# Side-chain substitutions in a minibinder against ribosomal protein L18

This site on 50S ribosomal protein L18, from Pentapetalae, posed a problem of mixed chemistry. Its β-strands exposed aromatic and aliphatic side chains right beside arginines and a glutamate, with a lysine-rich helix nearby. A partner had to cover the greasy surface without stranding those charges away from water.

Target: MMKSKYVLRVFLSAKHMTANVVEWNERRVVAEASTVEHAISNAFEWGRSCNEKAAESIGEVLAMRLKTEEPGARSGVHIDVENEIKKKGVECKEGIWAVINALRNRGVKVITDEDHNKGS

Starting minibinder, 81 residues: DYRLLKIYKKKYKKALQKLVRALFDWDDADARYKKSGSKKDKRNKRAAKRVYKRAHAIFDRYLDILVSIRKRIRAARAAAQ

Computed backbone of the complex, before any changes:
Amino acid sequence: MMKSKYVLRVFLSAKHMTANVVEWNERRVVAEASTVEHAISNAFEWGRSCNEKAAESIGEVLAMRLKTEEPGARSGVHIDVENEIKKKGVECKEGIWAVINALRNRGVKVITDEDHNKGS
Amino acid sequence: DYRLLKIYKKKYKKALQKLVRALFDWDDADARYKKSGSKKDKRNKRAAKRVYKRAHAIFDRYLDILVSIRKRIRAARAAAQ
């Protein structure tokens, strides 16, 4: 019996930050948090790209939602940081890491750069 | 405005699923091209990137709409106090 694999994907734009955890087999979002949400947007004074404060709040909310929606995901969420940066731009690096660190601070095991950089 | 918020929350959720799928499809096309090196797989990789970029733009638009709706609701609540 194969275990579910969970992947963290982060989407950044000039006005918005969204992080989500996706169950790999179905490619279905099991939890997400976004700066569009009232509780998260109230924590921020927007004026900087890649707002670290926004990333911290997103990670805290996402970690809480994983606990209720998909508890098994808290023991292993994968992210290929180099691929995320490659596809979203180097300017997003700090925001991506801020989300990762916020999740780790809330007890989510985040596994980075797993095997995807190296072929078999 | 609460009705509009509910409608666009559903649209946002659907757009997020499409965006996530588009990103995984781009990852898959990229991996296939890295393995094969073929002209066909290079074209497919570029096409997947375009689909992703379009999906991301649509997703960002729904976020902008949601922010606008939420601002109107907040203003209405403040005026009612």

All structures and outcomes described here came from computational prediction, and none was tested experimentally. Each candidate was built on, and compared with, the working design, meaning the best one up to that point. Substitutions were always in the binder, which met the target with two helices.

1. Tyr12Arg/Arg70Met changed both helices. Tyr12, in the first, had lain against target Glu32 and hydrogen-bonded to it, while Arg70, in the second, had bonded to the backbone of target Val36. The pair was predicted to improve binding and was carried forward. Arg12 formed a salt bridge with Glu32, binder Lys13 lost its own, and Met70 rested on Val36. Either the new charge pairing or the nonpolar contact could have been responsible.

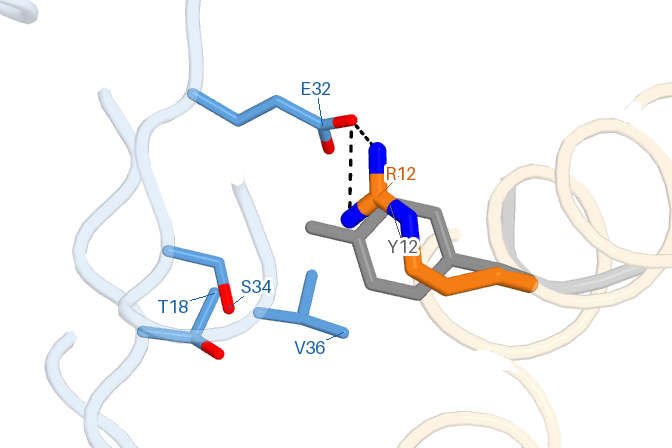
Tyr12Arg near target Glu32 and Ser34, with the old side chain in gray, the new one in orange and target residues in blue. Dashes in these pictures mark polar contacts in a single prediction; a bond that most other predictions lack is treated as absent in the text.

2. Leu19Lys/Leu23Glu/Val67Asn replaced three aliphatic residues. Leu19 had touched target Phe11, Leu23 target Arg9, Phe11 and Lys88, and Val67 target Val36. This combination was predicted to impair binding. Glu23 paired with target Arg9, Lys87 and Lys88, though close to the like charge of Glu84, and Asn67 met target His16. Lys19 stayed on Phe11, but binder positions 16, 20 and 23 all left it, which suggested that uncovering the ring outweighed the salt bridges.

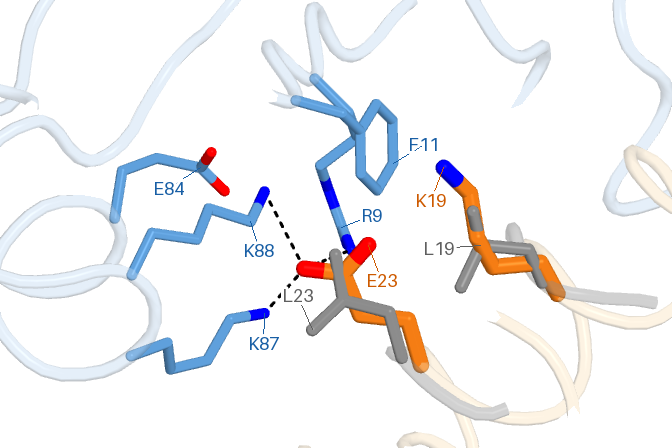
Leu19Lys/Leu23Glu with target Arg9, Phe11, Glu84, Lys87 and Lys88.

3. Trp26Val shrank a first-helix residue that had lain against target Lys87. Predicted binding was severely impaired. Valine still reached that lysine, but binder Asp30 lost its salt bridges to target Lys86 and Lys87. The broad indole may have held the flexible lysine in a position that favored this network.

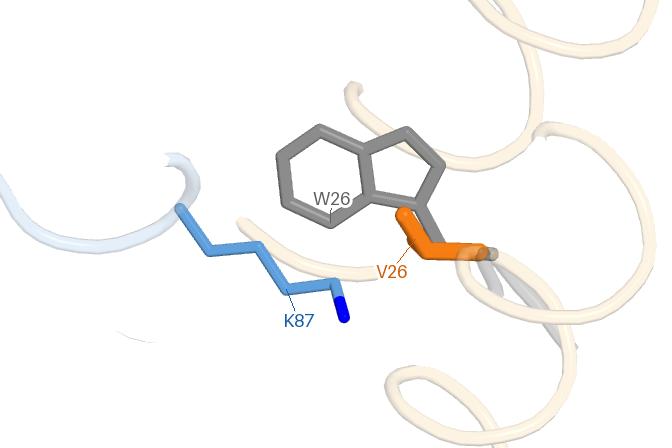
Trp26Val beside target Lys87.

4. Phe24Tyr added a hydroxyl to a first-helix ring nestled among target Arg9, Val22, Trp24 and Arg27. That one atom was predicted to impair binding greatly. Tyrosine kept three of those neighbors and lost Arg9, perhaps because the ring had to shift to find room or water for its hydroxyl.

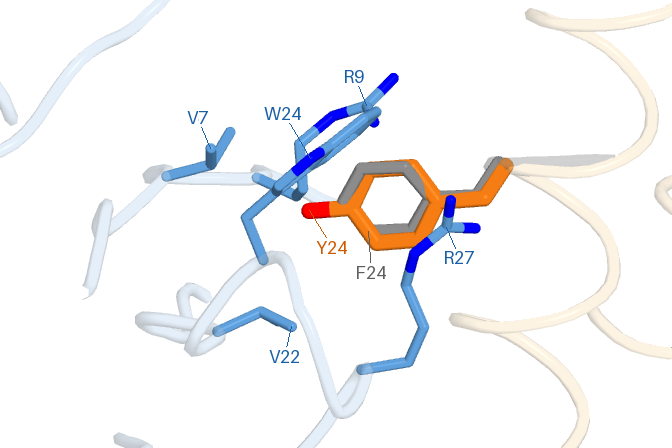
Phe24Tyr among target Val7, Arg9, Val22, Trp24 and Arg27.

5. Leu63Lys put a charge on the second helix, where leucine had contacted target His16 and Val36. It was predicted to impair binding. Lysine retained both contacts and hydrogen-bonded to target Thr18, while binder Arg12 and Asp60 gained contacts with target Ser34 and His16, respectively. Partly burying the charge probably cost more than these returned.

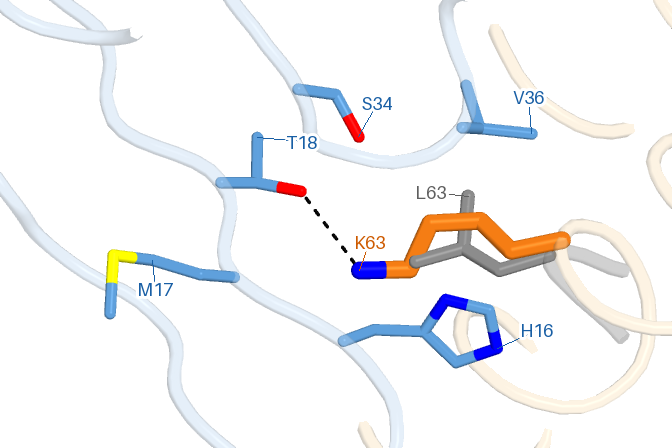
Leu63Lys with target His16, Thr18 and Val36.

6. Lys34Gln/Met70Lys removed a first-helix positive charge near target Lys86 and replaced the methionine on target Val36. Predicted binding was essentially unchanged, and the working design stood. Gln34 only grazed Lys86, and Lys70 hydrogen-bonded to the Val36 backbone. Either both positions were tolerant or their effects cancelled.

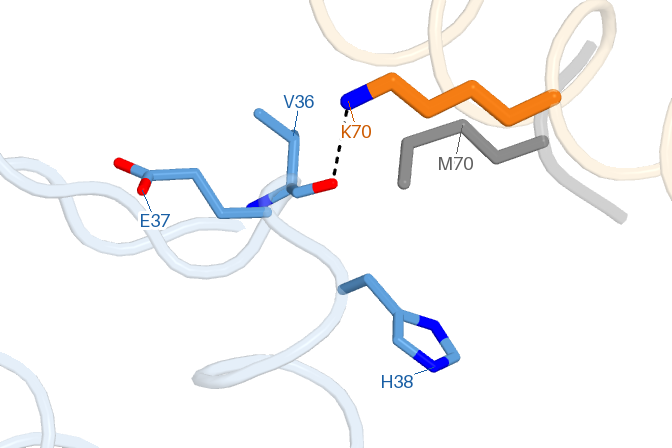
Met70Lys beside target Val36, Glu37 and His38.

7. Phe24Val/Asp27Ser/Asp64Arg altered the ring next to target Val22 and two aspartates. Asp27 had formed salt bridges with target Arg9 and Lys87 and a hydrogen bond with Asn83, while Asp64 had bonded to target His16. The candidate was predicted to impair binding severely. No reliable bound arrangement emerged, so the loss of aromatic packing and charge pairing remained only a plausible cause.

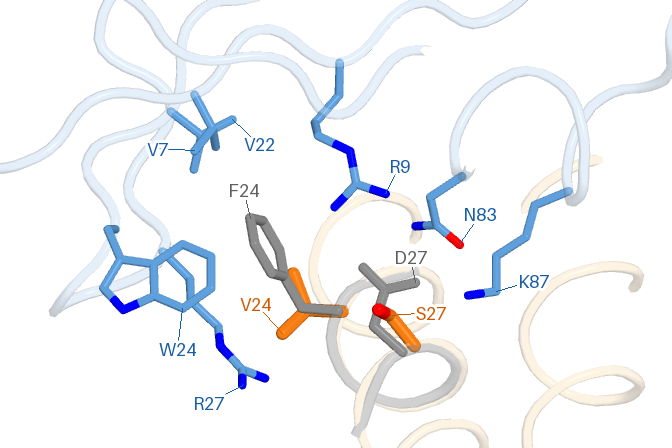
Phe24Val/Asp27Ser superimposed on the working design's pose, near target Arg9, Val22, Asn83 and Lys87.

8. Tyr52Val replaced a second-helix ring that had touched both target Phe11 and Lys88. Alone, it was predicted to impair binding greatly, and the binder could no longer be placed with confidence. Valine was presumably too short to span those residues, and its β-branching is also less suited to a helix.

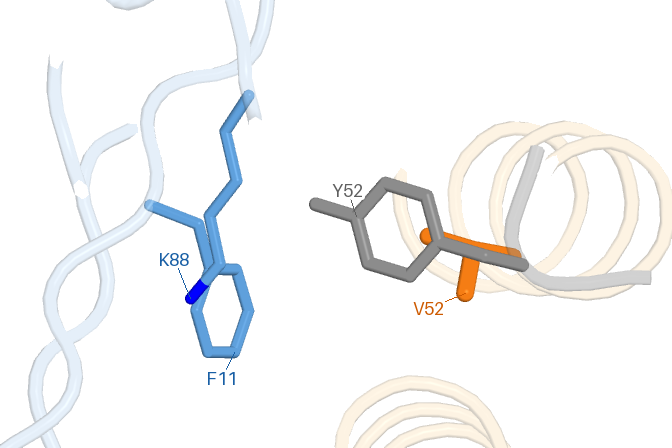
Tyr52Val with target Phe11 and Lys88.

9. Leu19Gln/Leu23Glu/Lys34Ser changed two leucines on target Phe11 and the lysine near target Lys86. Together they were predicted to impair binding. Gln19 stayed on Phe11 and bonded to target Arg9, Glu23 again paired with the three basic residues, and Ser34 had no lasting partner. However, binder Val20 left Phe11, and binder Asp27 and Asp30 lost their links to target Asn83 and Lys87, respectively. As in candidate 2, new polar contacts seemed to come at the expense of existing interactions.

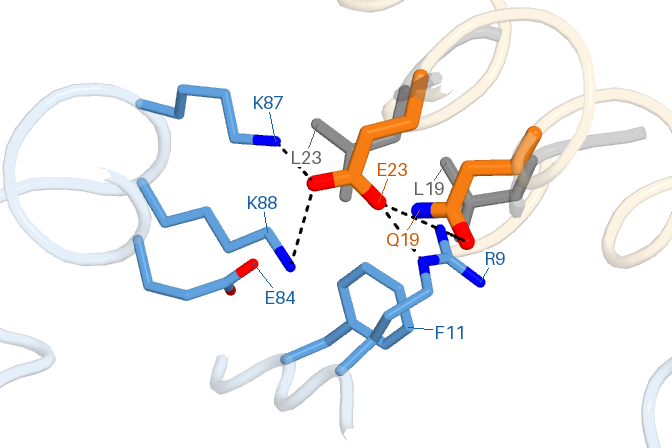
Leu19Gln/Leu23Glu with target Arg9, Phe11, Glu84, Lys87 and Lys88.

10. Leu19Phe/Asp25Ala/Tyr52Phe involved two neighbors of target Phe11 and an aspartate paired with target Arg27. A large impairment of binding was predicted. Both new rings met Phe11, but binder Leu16 and Val20 came off it, Phe52 did not reach target Lys88, and Ala25 could not replace the salt bridge. Crowding around Phe11 and the missing polar groups could each have contributed.

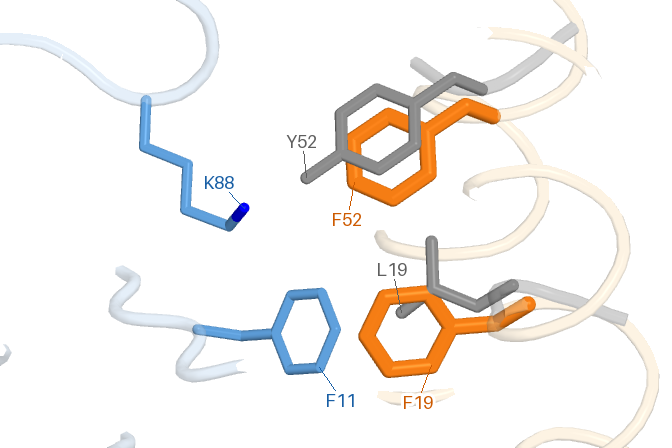
Leu19Phe/Tyr52Phe beside target Phe11 and Lys88.

11. Trp26Glu/Leu63His exchanged the indole on target Lys87 and the leucine on target His16 and Val36. The pair was predicted to impair binding sharply and gave no trustworthy complex to inspect. Although glutamate might in principle have paired with the lysine, the result fitted candidates 3 and 5, which suggested that both positions preferred substantial nonpolar surface.

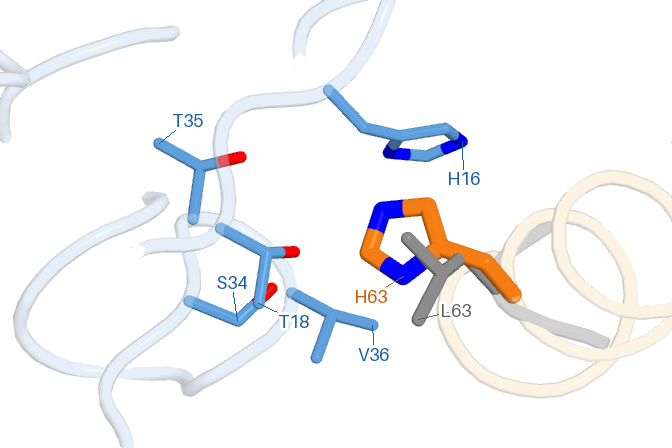
Leu63His overlaid on the working design's pose, with target His16, Thr18 and Val36.

12. Leu16Tyr/Val20Tyr/Phe24Gln ran along one face of the first helix. Leu16 had contacted target Phe11 and Glu32, Val20 target Phe11, Val22 and Val29, and Phe24 the adjoining patch around Val22. Predicted binding was greatly impaired, and the binder's placement was uncertain. Two tyrosines may have been too bulky against the strands, while glutamine would have offered little of the former ring's packing.

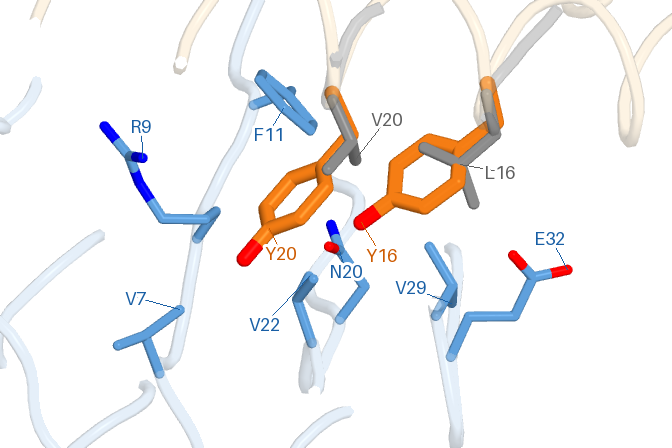
Leu16Tyr/Val20Tyr laid onto the working design's pose, near target Phe11, Val22, Val29 and Glu32.

13. Phe24Tyr/Arg74Phe combined the substitution of candidate 4 with replacement of a second-helix arginine lying against target His38. This was predicted to impair binding. Tyr24 lost target Arg9 and Val22, Phe74 found no steady partner, and binder Asp28 lost its salt bridge to target Arg27. The penalty was smaller than for Phe24Tyr alone. Binder Val67 newly touched target Trp46, but the contacts did not clearly explain the difference.

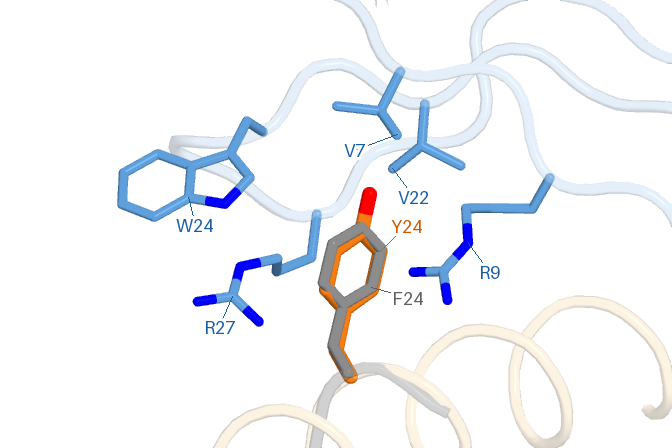
Phe24Tyr with target Arg9, Val22, Trp24 and Arg27.

14. Arg21Asn/Leu23Asp/Met70Tyr replaced an arginine that had only brushed target Arg27, the leucine on target Arg9, Phe11 and Lys88, and the methionine on target Val36. The candidate was predicted to improve binding and became the working design. Asn21 made a backbone hydrogen bond with Arg27, and Tyr70 covered Val36. Asp23 formed salt bridges with target Arg9, Lys87 and Lys88, although target Glu84 lay close and binder Asp30 lost its own bridges. Unlike Glu23 earlier, the shorter acid stayed on Phe11, possibly adding charge pairing without sacrificing packing. Leu19 was also intact this time, however, and no candidate isolated the aspartate.

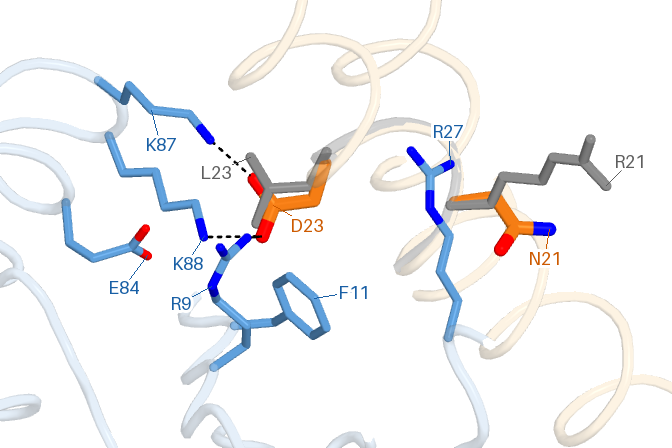
Arg21Asn/Leu23Asp with target Arg9, Phe11, Arg27, Lys87 and Lys88.

15. Asp23Tyr/Asp25Tyr/Asp27Thr removed three first-helix carboxylates that had between them engaged target Arg9, Arg27, Lys87 and Lys88. The substitutions were predicted to impair binding severely. Tyr23 merely leaned on Arg9, the other two made no persistent contact, and binder Phe24 slipped off Arg9. The basic surface had most likely lost too many of its countercharges.

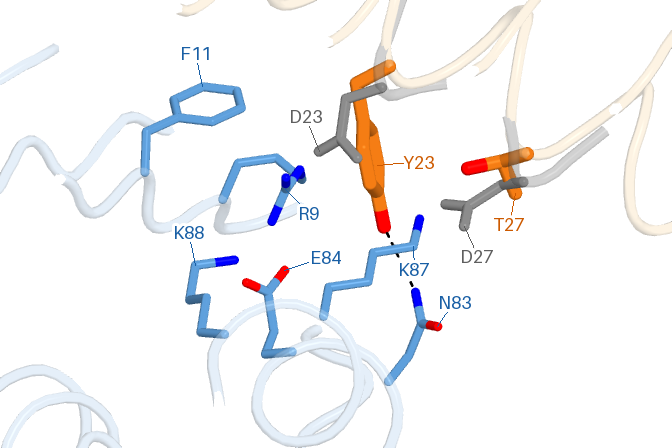
Asp23Tyr/Asp27Thr near target Arg9, Phe11, Asn83, Lys87 and Lys88.

16. Asp60Tyr/Leu63Ser changed a second-helix aspartate bonded to target Ser13 and the leucine on target His16 and Val36. Predicted binding stayed about level, so neither was kept. Tyr60 spread over target Phe11, Leu12, Ser13 and His16, hydrogen-bonding to Thr18 and the Phe11 backbone. Ser63 scarcely reached Val36, and binder Asp64 lost its bond to His16. Gains at one position may have offset losses at the other.

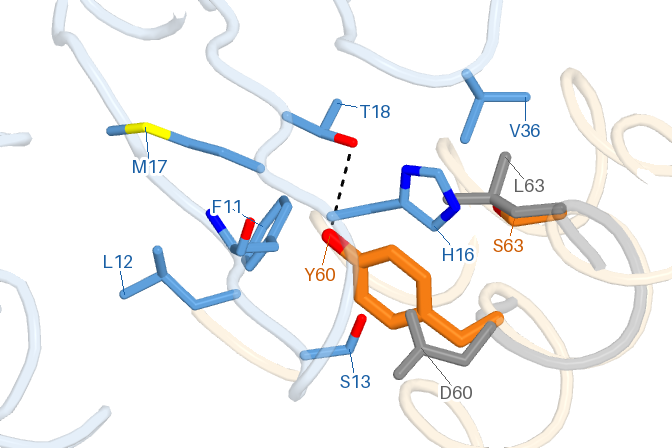
Asp60Tyr/Leu63Ser with target Phe11, Ser13, His16, Thr18 and Val36.

17. Phe59His swapped the second-helix ring resting on target Thr18. It was predicted to improve binding and was retained. Histidine kept that contact, and binder His56 gained a hydrogen bond to the backbone of target Leu12. A smaller, more polar ring may have suited the threonine and let the neighboring helical turn settle closer.

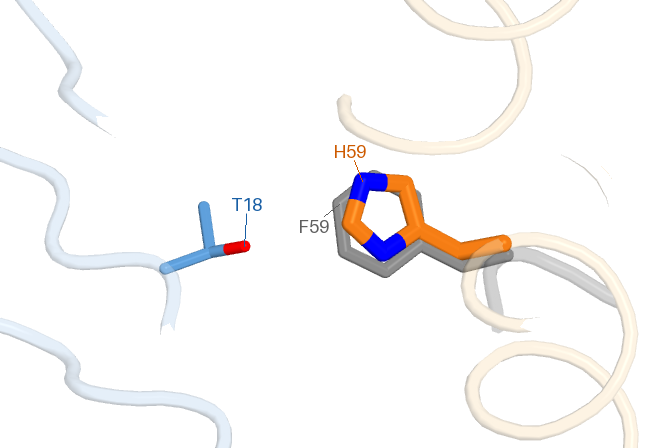
Phe59His beside target Thr18.

Candidate 17 was the best design overall, carrying Tyr12Arg/Arg21Asn/Leu23Asp/Phe59His/Arg70Tyr relative to the start. It was predicted to bind far better than the starting design, with a confidently modelled interface.

Final sequence: DYRLLKIYKKKRKKALQKLVNADFDWDDADARYKKSGSKKDKRNKRAAKRVYKRAHAIHDRYLDILVSIYKRIRAARAAAQ

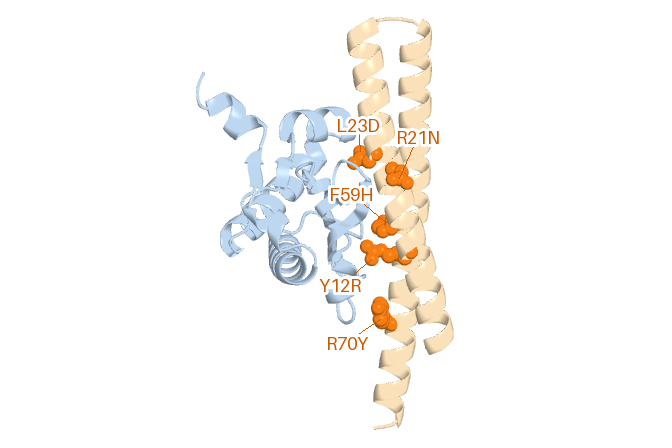
The whole final complex, with the target in pale blue, the binder in pale orange and side chains that differ from the start as orange spheres.

Taken together, the predictions favored a closely fitted nonpolar center bordered by complementary charges. Binder Leu16, Leu19, Val20 and Phe24 covered the strand surface around target Phe11 and Val22, while Tyr52 spanned target Phe11 and Lys88 and Trp26 lay against target Lys87. Aspartates at binder positions 23, 25, 27 and 28 answered the target's arginines and lysines, and Arg12 answered target Glu32. On the second helix, the predictions preferred histidine to phenylalanine at 59 and leucine to lysine at 63, whereas position 70 appeared to accept varied side chains.

The clearest things to avoid, each shown by a single substitution, were shrinking binder Trp26 or Tyr52 to valine and adding a hydroxyl to Phe24. Combinations that stripped away the aspartates, enlarged the central aliphatic residues or made position 19 polar were also disfavored. Added salt bridges around target Phe11 accompanied better predicted binding only when the packing on that ring survived.